Designing a nanobody against a DUF6894 domain protein

The nanobody covers a patch of a DUF6894 domain-containing protein from Rhizobiaceae, where an acidic, partly hydrophobic helix lies beside strands and loops.

Target sequence: MPHFYFNLVDHEGFSGGEEAYAFPDVATALVEAEIVLAEMALDGLPQGPLGRLEVEVLDEARVCVGKVSLELRRQIFP

Starting nanobody: QVQLVESGGGLVQAGDSLRLSCAASGLTSSNNEMGWFRQAPGREREFVASISSSGGIIYGTDSVKGRFAISRDNAKNTMYLQMNSLKPEDTAVYYCAAIVFYSYGISLRYWGQGTQVTVSS

Backbone model:
Amino acid sequence: MPHFYFNLVDHEGFSGGEEAYAFPDVATALVEAEIVLAEMALDGLPQGPLGRLEVEVLDEARVCVGKVSLELRRQIFP
Amino acid sequence: QVQLVESGGGLVQAGDSLRLSCAASGLTSSNNEMGWFRQAPGREREFVASISSSGGIIYGTDSVKGRFAISRDNAKNTMYLQMNSLKPEDTAVYYCAAIVFYSYGISLRYWGQGTQVTVSS
Repeated sequence: MPHFYFNLVDHEGFSGGEEAYAFPDVATALVEAEIVLAEMALDGLPQGPLGRLEVEVLDEARVCVGKVSLELRRQIFP
Repeated sequence: QVQLVESGGGLVQAGDSLRLSCAASGLTSSNNEMGWFRQAPGREREFVASISSSGGIIYGTDSVKGRFAISRDNAKNTMYLQMNSLKPEDTAVYYCAAIVFYSYGISLRYWGQGTQVTVSS
């Protein structure tokens, strides 16, 4: 079963990436990355000019095989 | 939104005690570690102490060990720093920090705005 690393990418650097986790495929690992983003959003939605949360999924060779991001956009209509 | 709010800073005299508080609001995860850092003018930010949600405590230097005591109330998501026998070299802005741990080794660090502690001789 393939193993994947998960990194948070933000303006202050990377977080995570020390332990690998087994999933059947990249698509399953990306769904788990989406769940992590949802967990973080419960603590606060991304806001401001750098208000983006991004999780990278890496394979066993530390090569990025997918990314998931969360961004809040607000629009006020006249 | 997670916010860290420090309180309890102020101006005191050498030998006095002061208790700092850091309230974490908007924090939904119980899996976190909280700590104190301080920064004096012209110096790098210095680790003071940390406490995990399981009660594990680390102190930064021998100069604070035995004089400072860190504690936390997990039900209130509030951390305390009891500072005894204060010295002029303890003068600094004290910052609360929290690291929230998420699934798959992801973590995110939050900072407070800081509270000034001034110790006069």

All structures and binding outcomes here are computed, and none has been measured. Numbering runs sequentially along each chain, without an antibody scheme. Mutations are always in the nanobody, in its CDR3 loop unless noted. Each variant is made from and compared with the reference, the best design so far.

1. Q: What does Ser103→Gly + Ile106→Leu do? Ser103 grazes target Val36 and Glu39, while Ile106 packs against Phe6, Asn7, Leu8 and Val36. A: It brings a predicted gain and becomes the reference. Gly103 has no lasting contact, and Leu106 adds target Val55 to isoleucine's partners. Leucine may fit this hydrophobic patch better, though neither mutation is tested alone.

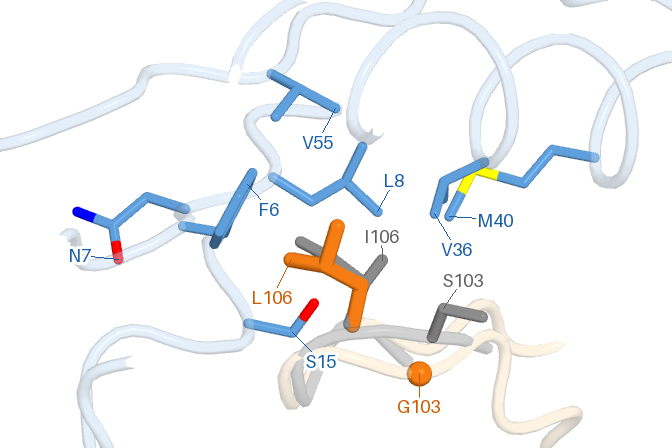
Ile106→Leu + Ser103→Gly near target Phe6, Leu8, Val36 and Val55, with old side chains gray, new ones orange and target residues blue. In every panel, a dashed line is a polar contact in that particular model; some don't hold up in repeat predictions, and the text doesn't count them.

2. Q: How does Tyr102→Lys + Gly105→Tyr fare? Tyr102 rests on target Glu39, Met40 and Asp43, hydrogen-bonding to the last; Gly105 pairs backbones with target Gly16. A: A large loss is predicted, and the nanobody sits differently. Lys102 meets target Leu8 and Val36 and forms a salt bridge with Asp43, while Tyr105 lies against Phe23 and Glu32. These contacts apparently cannot replace the original arrangement.

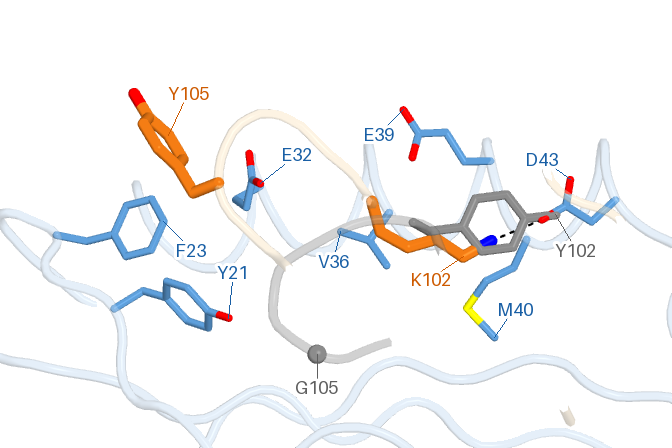
Tyr102→Lys + Gly105→Tyr with target Phe23, Glu32, Val36 and Asp43.

3. Q: What follows from Leu106→Thr, where leucine touches target Phe6, Asn7, Leu8, Val36 and Val55? A: It is predicted to diminish binding. Threonine retains only Phe6 and Leu8, and the nanobody's Thr28 loses its hydrogen bond to target Asp43. A shorter, more polar side chain probably underfills the patch.

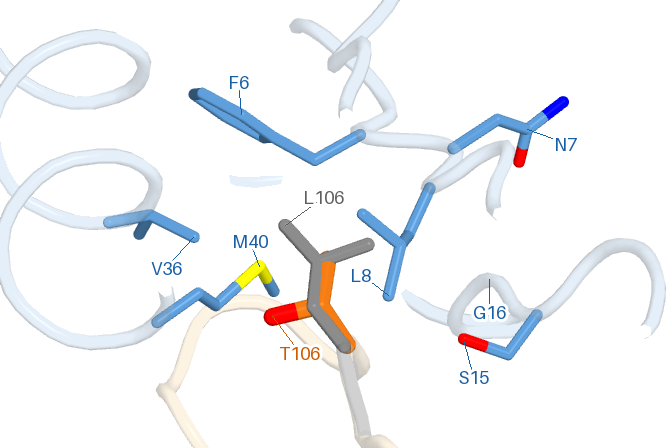
Leu106→Thr beside target Phe6, Leu8 and Val36.

4. Q: What about Tyr102→Leu + Tyr110→Phe? Tyr102 lies along the target helix, bonded to Asp43, and Tyr110 only brushes target Met40 and Asp43. A: Predicted binding falls sharply, and the complex cannot be modelled reliably. Leucine lacks both ring and hydroxyl, a plausible cause, but the mutations' effects are not separated.

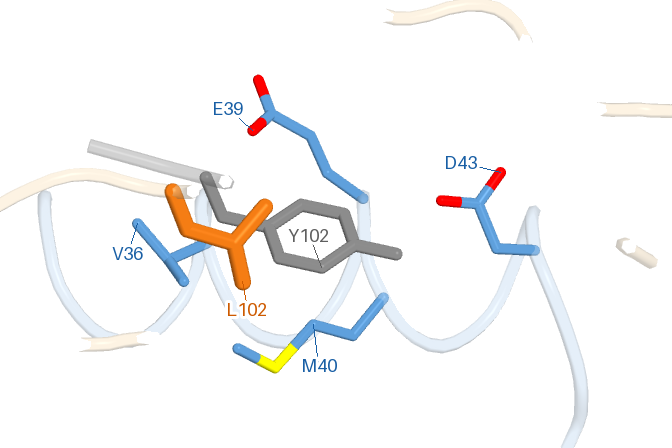
Tyr102→Leu, overlaid on the reference pose, with target Glu39, Met40 and Asp43.

5. Q: What happens with Arg109→His, given that arginine makes glancing contact with target Glu12? A: Predicted binding is essentially unchanged, so the reference stays. Histidine has no consistent partner, suggesting that the contact with Glu12 contributes little.

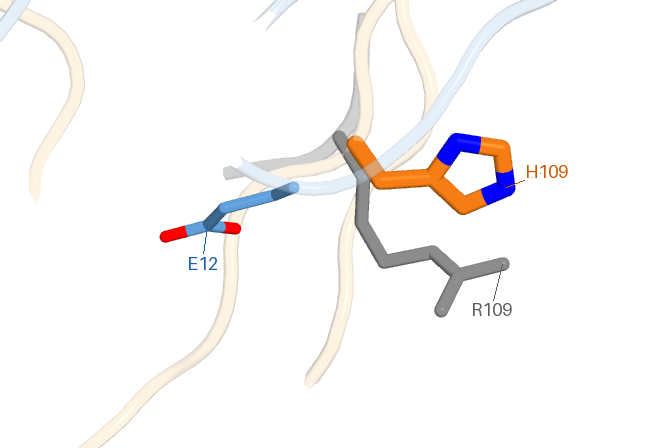
Arg109→His near target Glu12.

6. Q: How does Tyr102→His + Gly105→Gln compare? The tyrosine bonds to target Asp43, and the glycine to the backbone of target Gly16. A: The predicted loss is large, with no dependable placement of the nanobody. Histidine may be too short to replace tyrosine, or glutamine may disturb a loop shape that glycine allows.

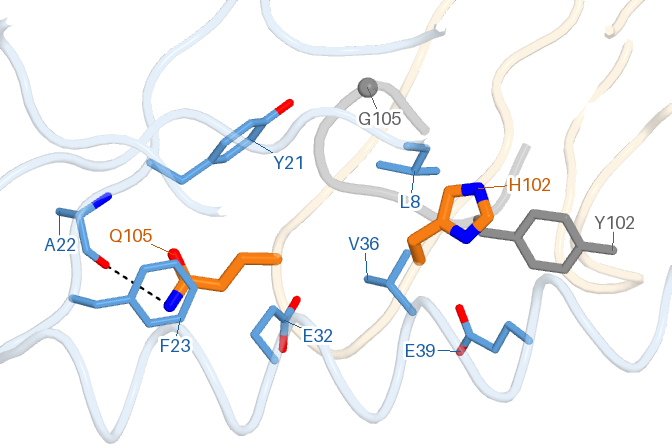
Tyr102→His + Gly105→Gln with target Tyr21, Phe23, Glu32 and Glu39.

7. Q: What does Tyr102→Phe do alone? Tyrosine packs against target Glu39, Met40 and Asp43, and its hydroxyl can donate a hydrogen bond to that aspartate. A: It is predicted to diminish binding greatly. Phenylalanine keeps Glu39 and Met40 but loses Asp43, although the nanobody's Gln1 gains a backbone bond there. Since only the hydroxyl is removed, its bond appears central to the interface.

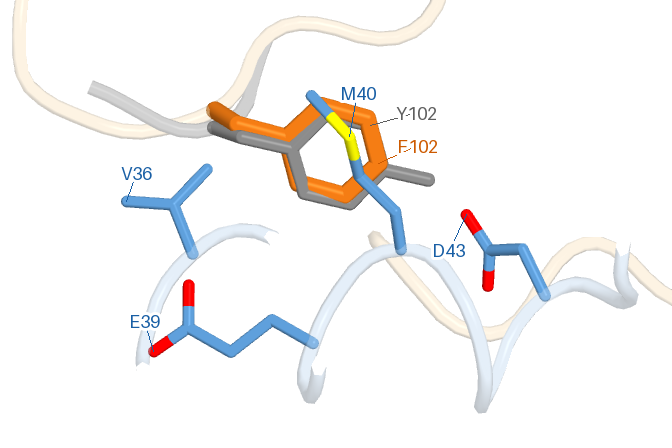
Tyr102→Phe beside target Glu39, Met40 and Asp43.

8. Q: What comes of Leu108→Arg, where leucine sits against target Leu8, Met40 and Leu53? A: This is predicted to boost binding and becomes the reference. Arginine keeps those partners and hydrogen-bonds to the backbone of target Met40 and Gly44. Its long stem probably stands in for leucine while its charged tip reaches carbonyls at the helix end. Elsewhere, the nanobody's Gln1 and Tyr110 settle against target Asp43 and Tyr102 against Val36, while Thr28 loses its bond to Asp43.

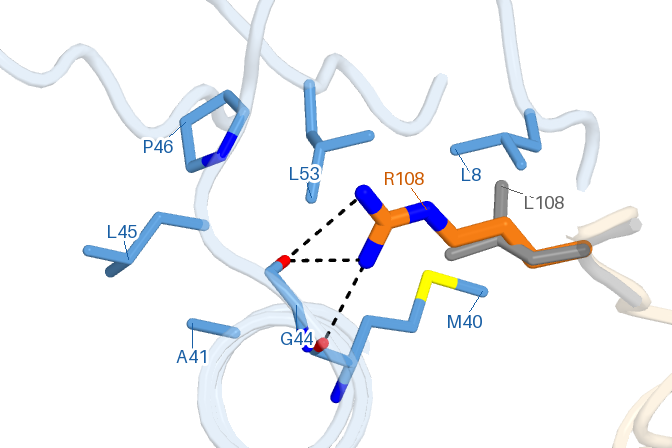
Leu108→Arg with target Leu8, Met40, Gly44 and Leu53.

9. Q: What is the effect of Ile99→Thr + Gly103→Gln, when neither original residue touches the target consistently? A: The pair yields a predicted gain, and both mutations enter the reference. Thr99 still has no stable contact, and Gln103 merely skims target Val36. The contacts do not explain the result.

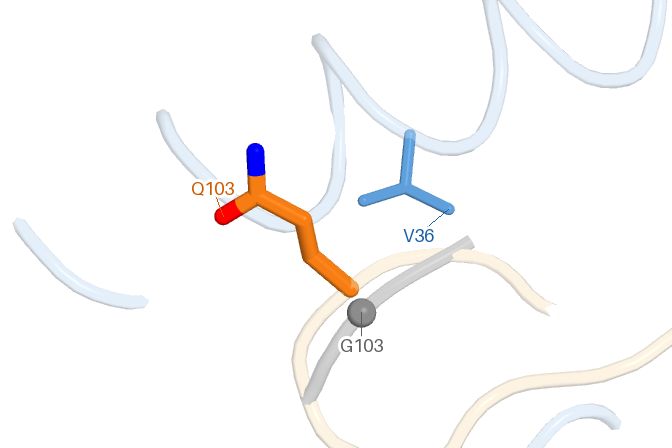
Gly103→Gln near target Val36.

10. Q: How does Tyr110→Glu fare, with the tyrosine now resting on target Asp43? A: A loss is predicted. Glutamate holds no lasting contact, perhaps because the aspartate repels it. The nanobody's Arg108 also slips off target Leu8, while Gln1 gains a bond to the backbone of target Leu45 and Leu106 reaches Met40.

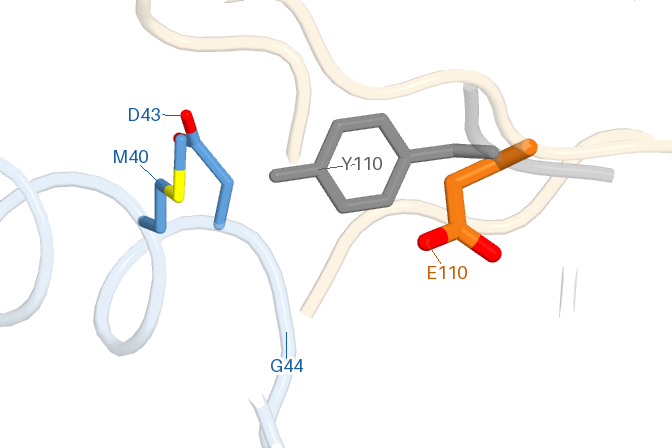
Tyr110→Glu beside target Met40, Asp43 and Gly44.

11. Q: What about Ser30→Asp + Tyr104→Phe? Ser30, in CDR1, has no regular partner; Tyr104 nestles among target Phe6, Tyr21, Phe23, Glu32 and Val36 and hydrogen-bonds to Glu32. A: Predicted binding holds level, and neither mutation is kept. Asp30 likewise has no partner, and Phe104 preserves the packing without the bond. The ring seems to matter more than the hydroxyl.

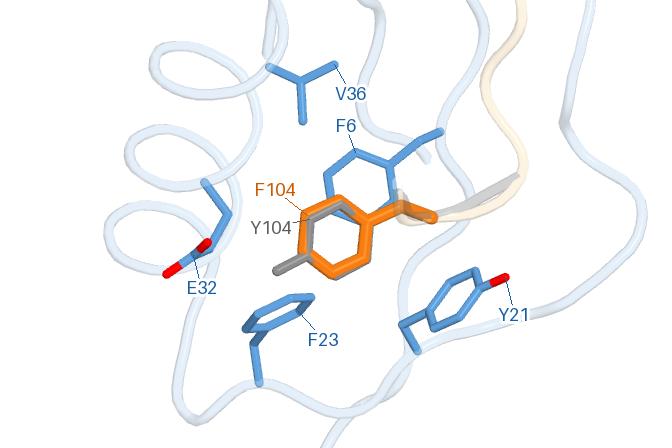
Tyr104→Phe among target Phe6, Tyr21, Phe23 and Glu32.

12. Q: What does Tyr104→Trp + Leu106→Asn do? Tyr104 occupies the target's aromatic cluster, and Leu106 covers the neighbouring patch around Leu8 and Val55. A: It causes a large predicted loss. Trp104 keeps the Glu32 bond but loses target Val36, and Asn106 leaves the strands, touching only Val36 and Met40. New bonds from the nanobody's Ser107 to target Ser15 and from Tyr110 to the Met40 backbone do not compensate. Polar asparagine is a likely culprit, though tryptophan's bulk may contribute.

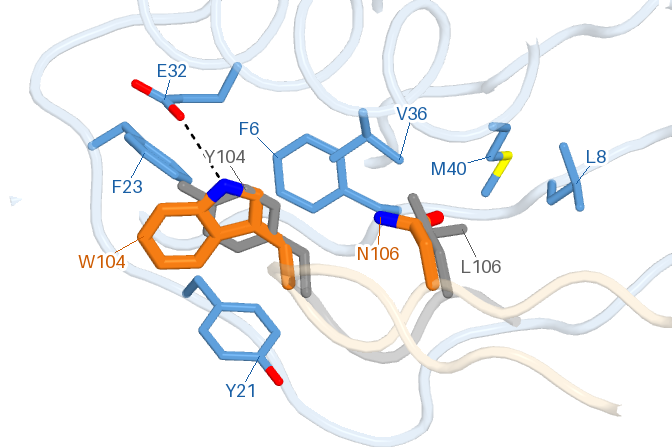
Tyr104→Trp + Leu106→Asn with target Phe6, Leu8, Glu32, Val36 and Met40.

13. Q: What follows from Tyr102→Met + Tyr104→Ser? These tyrosines pack against the target and bond to its Asp43 and Glu32, respectively. A: Predicted binding drops steeply, and no trustworthy complex emerges. Methionine cannot replace the hydroxyl and serine is far smaller than a ring, so either could be responsible.

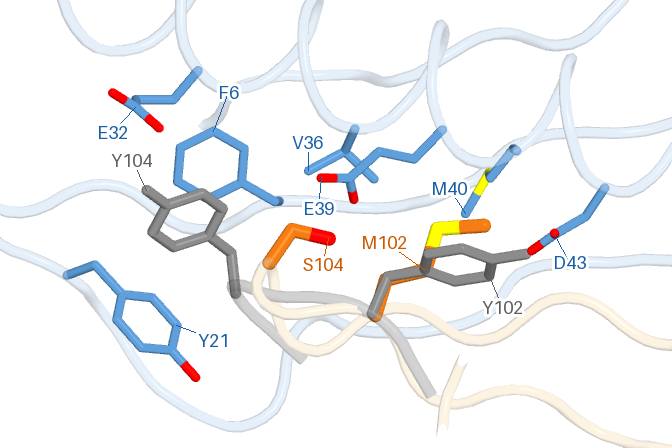
Tyr104→Ser + Tyr102→Met, overlaid on the reference pose, with target Phe6, Tyr21, Glu32 and Asp43.

14. Q: How does Ile58→Arg + Tyr104→Phe compare? Ile58, in CDR2, has no stable target contact, while Tyr104 sits in the aromatic cluster, bonded to target Glu32. A: The prediction hardly moves, and the reference stands. Arg58 finds no partner and Phe104 retains the packing, which probably explains the tolerance.

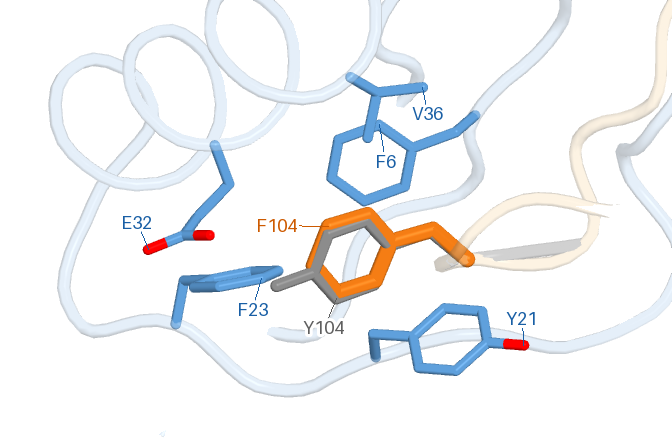
Tyr104→Phe beside target Tyr21, Phe23, Glu32 and Val36.

15. Q: What does Tyr104→Phe do by itself, where tyrosine contacts target Phe6, Tyr21, Phe23, Glu32 and Val36? A: It is neutral for predicted binding and is not adopted. The packing persists while the Glu32 bond disappears, indicating that this hydroxyl, unlike that of the nanobody's Tyr102, is dispensable.

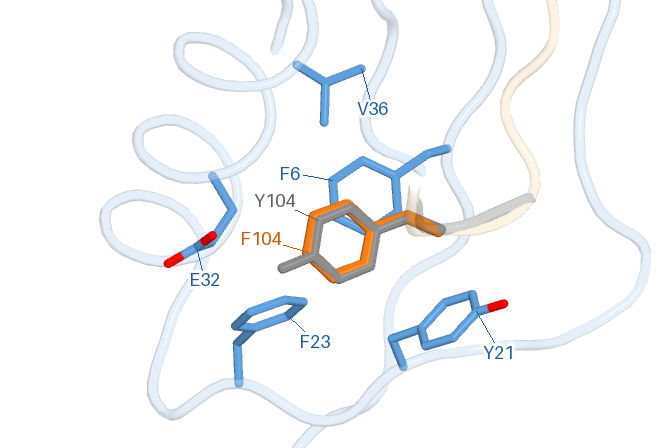
Tyr104→Phe with target Phe6, Phe23, Glu32 and Val36.

16. Q: How does Leu106→Thr fare in the current reference, where leucine still spans target Phe6, Asn7, Leu8, Val36 and Val55? A: Again there is a predicted loss. Threonine touches only Phe6, and the nanobody's Tyr102 parts from target Val36. The patch still seems to need a larger hydrophobic group.

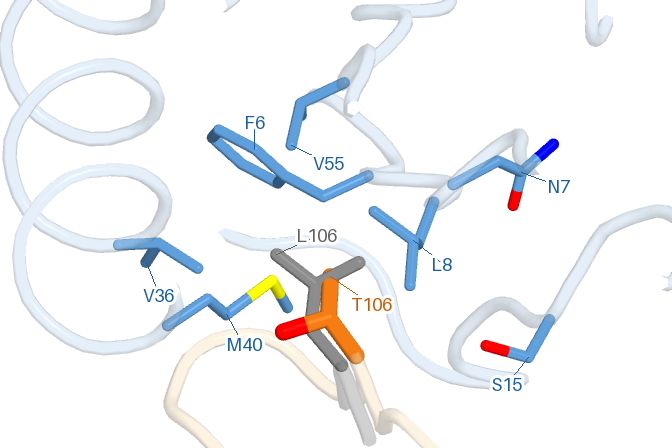
Leu106→Thr near target Phe6, Leu8, Val36 and Val55.

17. Q: What happens with Leu106→Arg, replacing the leucine that lies among target Phe6, Leu8, Val36 and Val55? A: It is predicted to diminish binding severely, leaving the nanobody's position uncertain. Arginine's long, charged side chain probably cannot be buried among these hydrophobic residues.

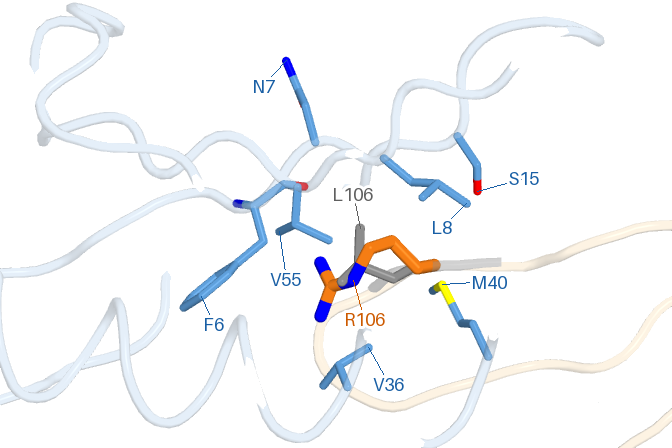
Leu106→Arg with target Phe6, Leu8, Val36 and Val55.

The best design overall is variant 9, carrying Ile99→Thr + Ser103→Gln + Ile106→Leu + Leu108→Arg. Its interface is modelled with confidence, and its predicted binding is far better than the starting nanobody's.

Final nanobody: QVQLVESGGGLVQAGDSLRLSCAASGLTSSNNEMGWFRQAPGREREFVASISSSGGIIYGTDSVKGRFAISRDNAKNTMYLQMNSLKPEDTAVYYCAATVFYQYGLSRRYWGQGTQVTVSS

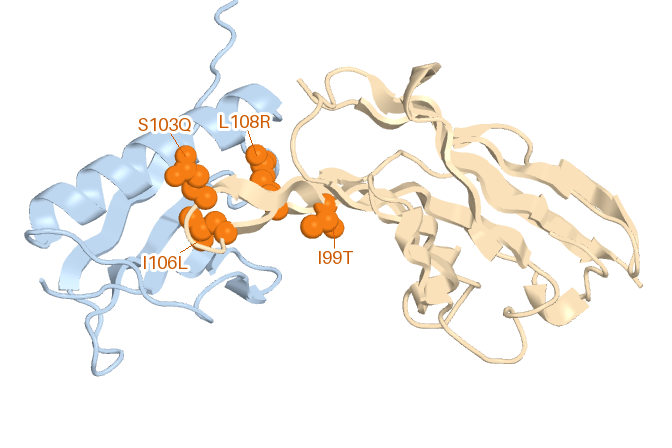
The whole final complex, with the target pale blue, the nanobody pale orange and side chains that differ from the start as orange spheres.

Against this target, the predictions favor an interface carried by CDR3, with the nanobody's Gln1 and Val2 alongside target Asp43. Nanobody position 102 calls for tyrosine, bonded to Asp43. Position 104 suits tyrosine or phenylalanine against target Phe6, Tyr21 and Phe23. Leucine suits position 106, over target Leu8, Val36 and Val55, and arginine suits 108, where it combines packing with bonds to the target backbone. The predictions argue against removing the hydroxyl at 102, putting polar or charged residues at 106, or placing glutamate at 110 beside Asp43. Glycine is the cautious choice at 105, although its replacements are tested only alongside mutations at 102.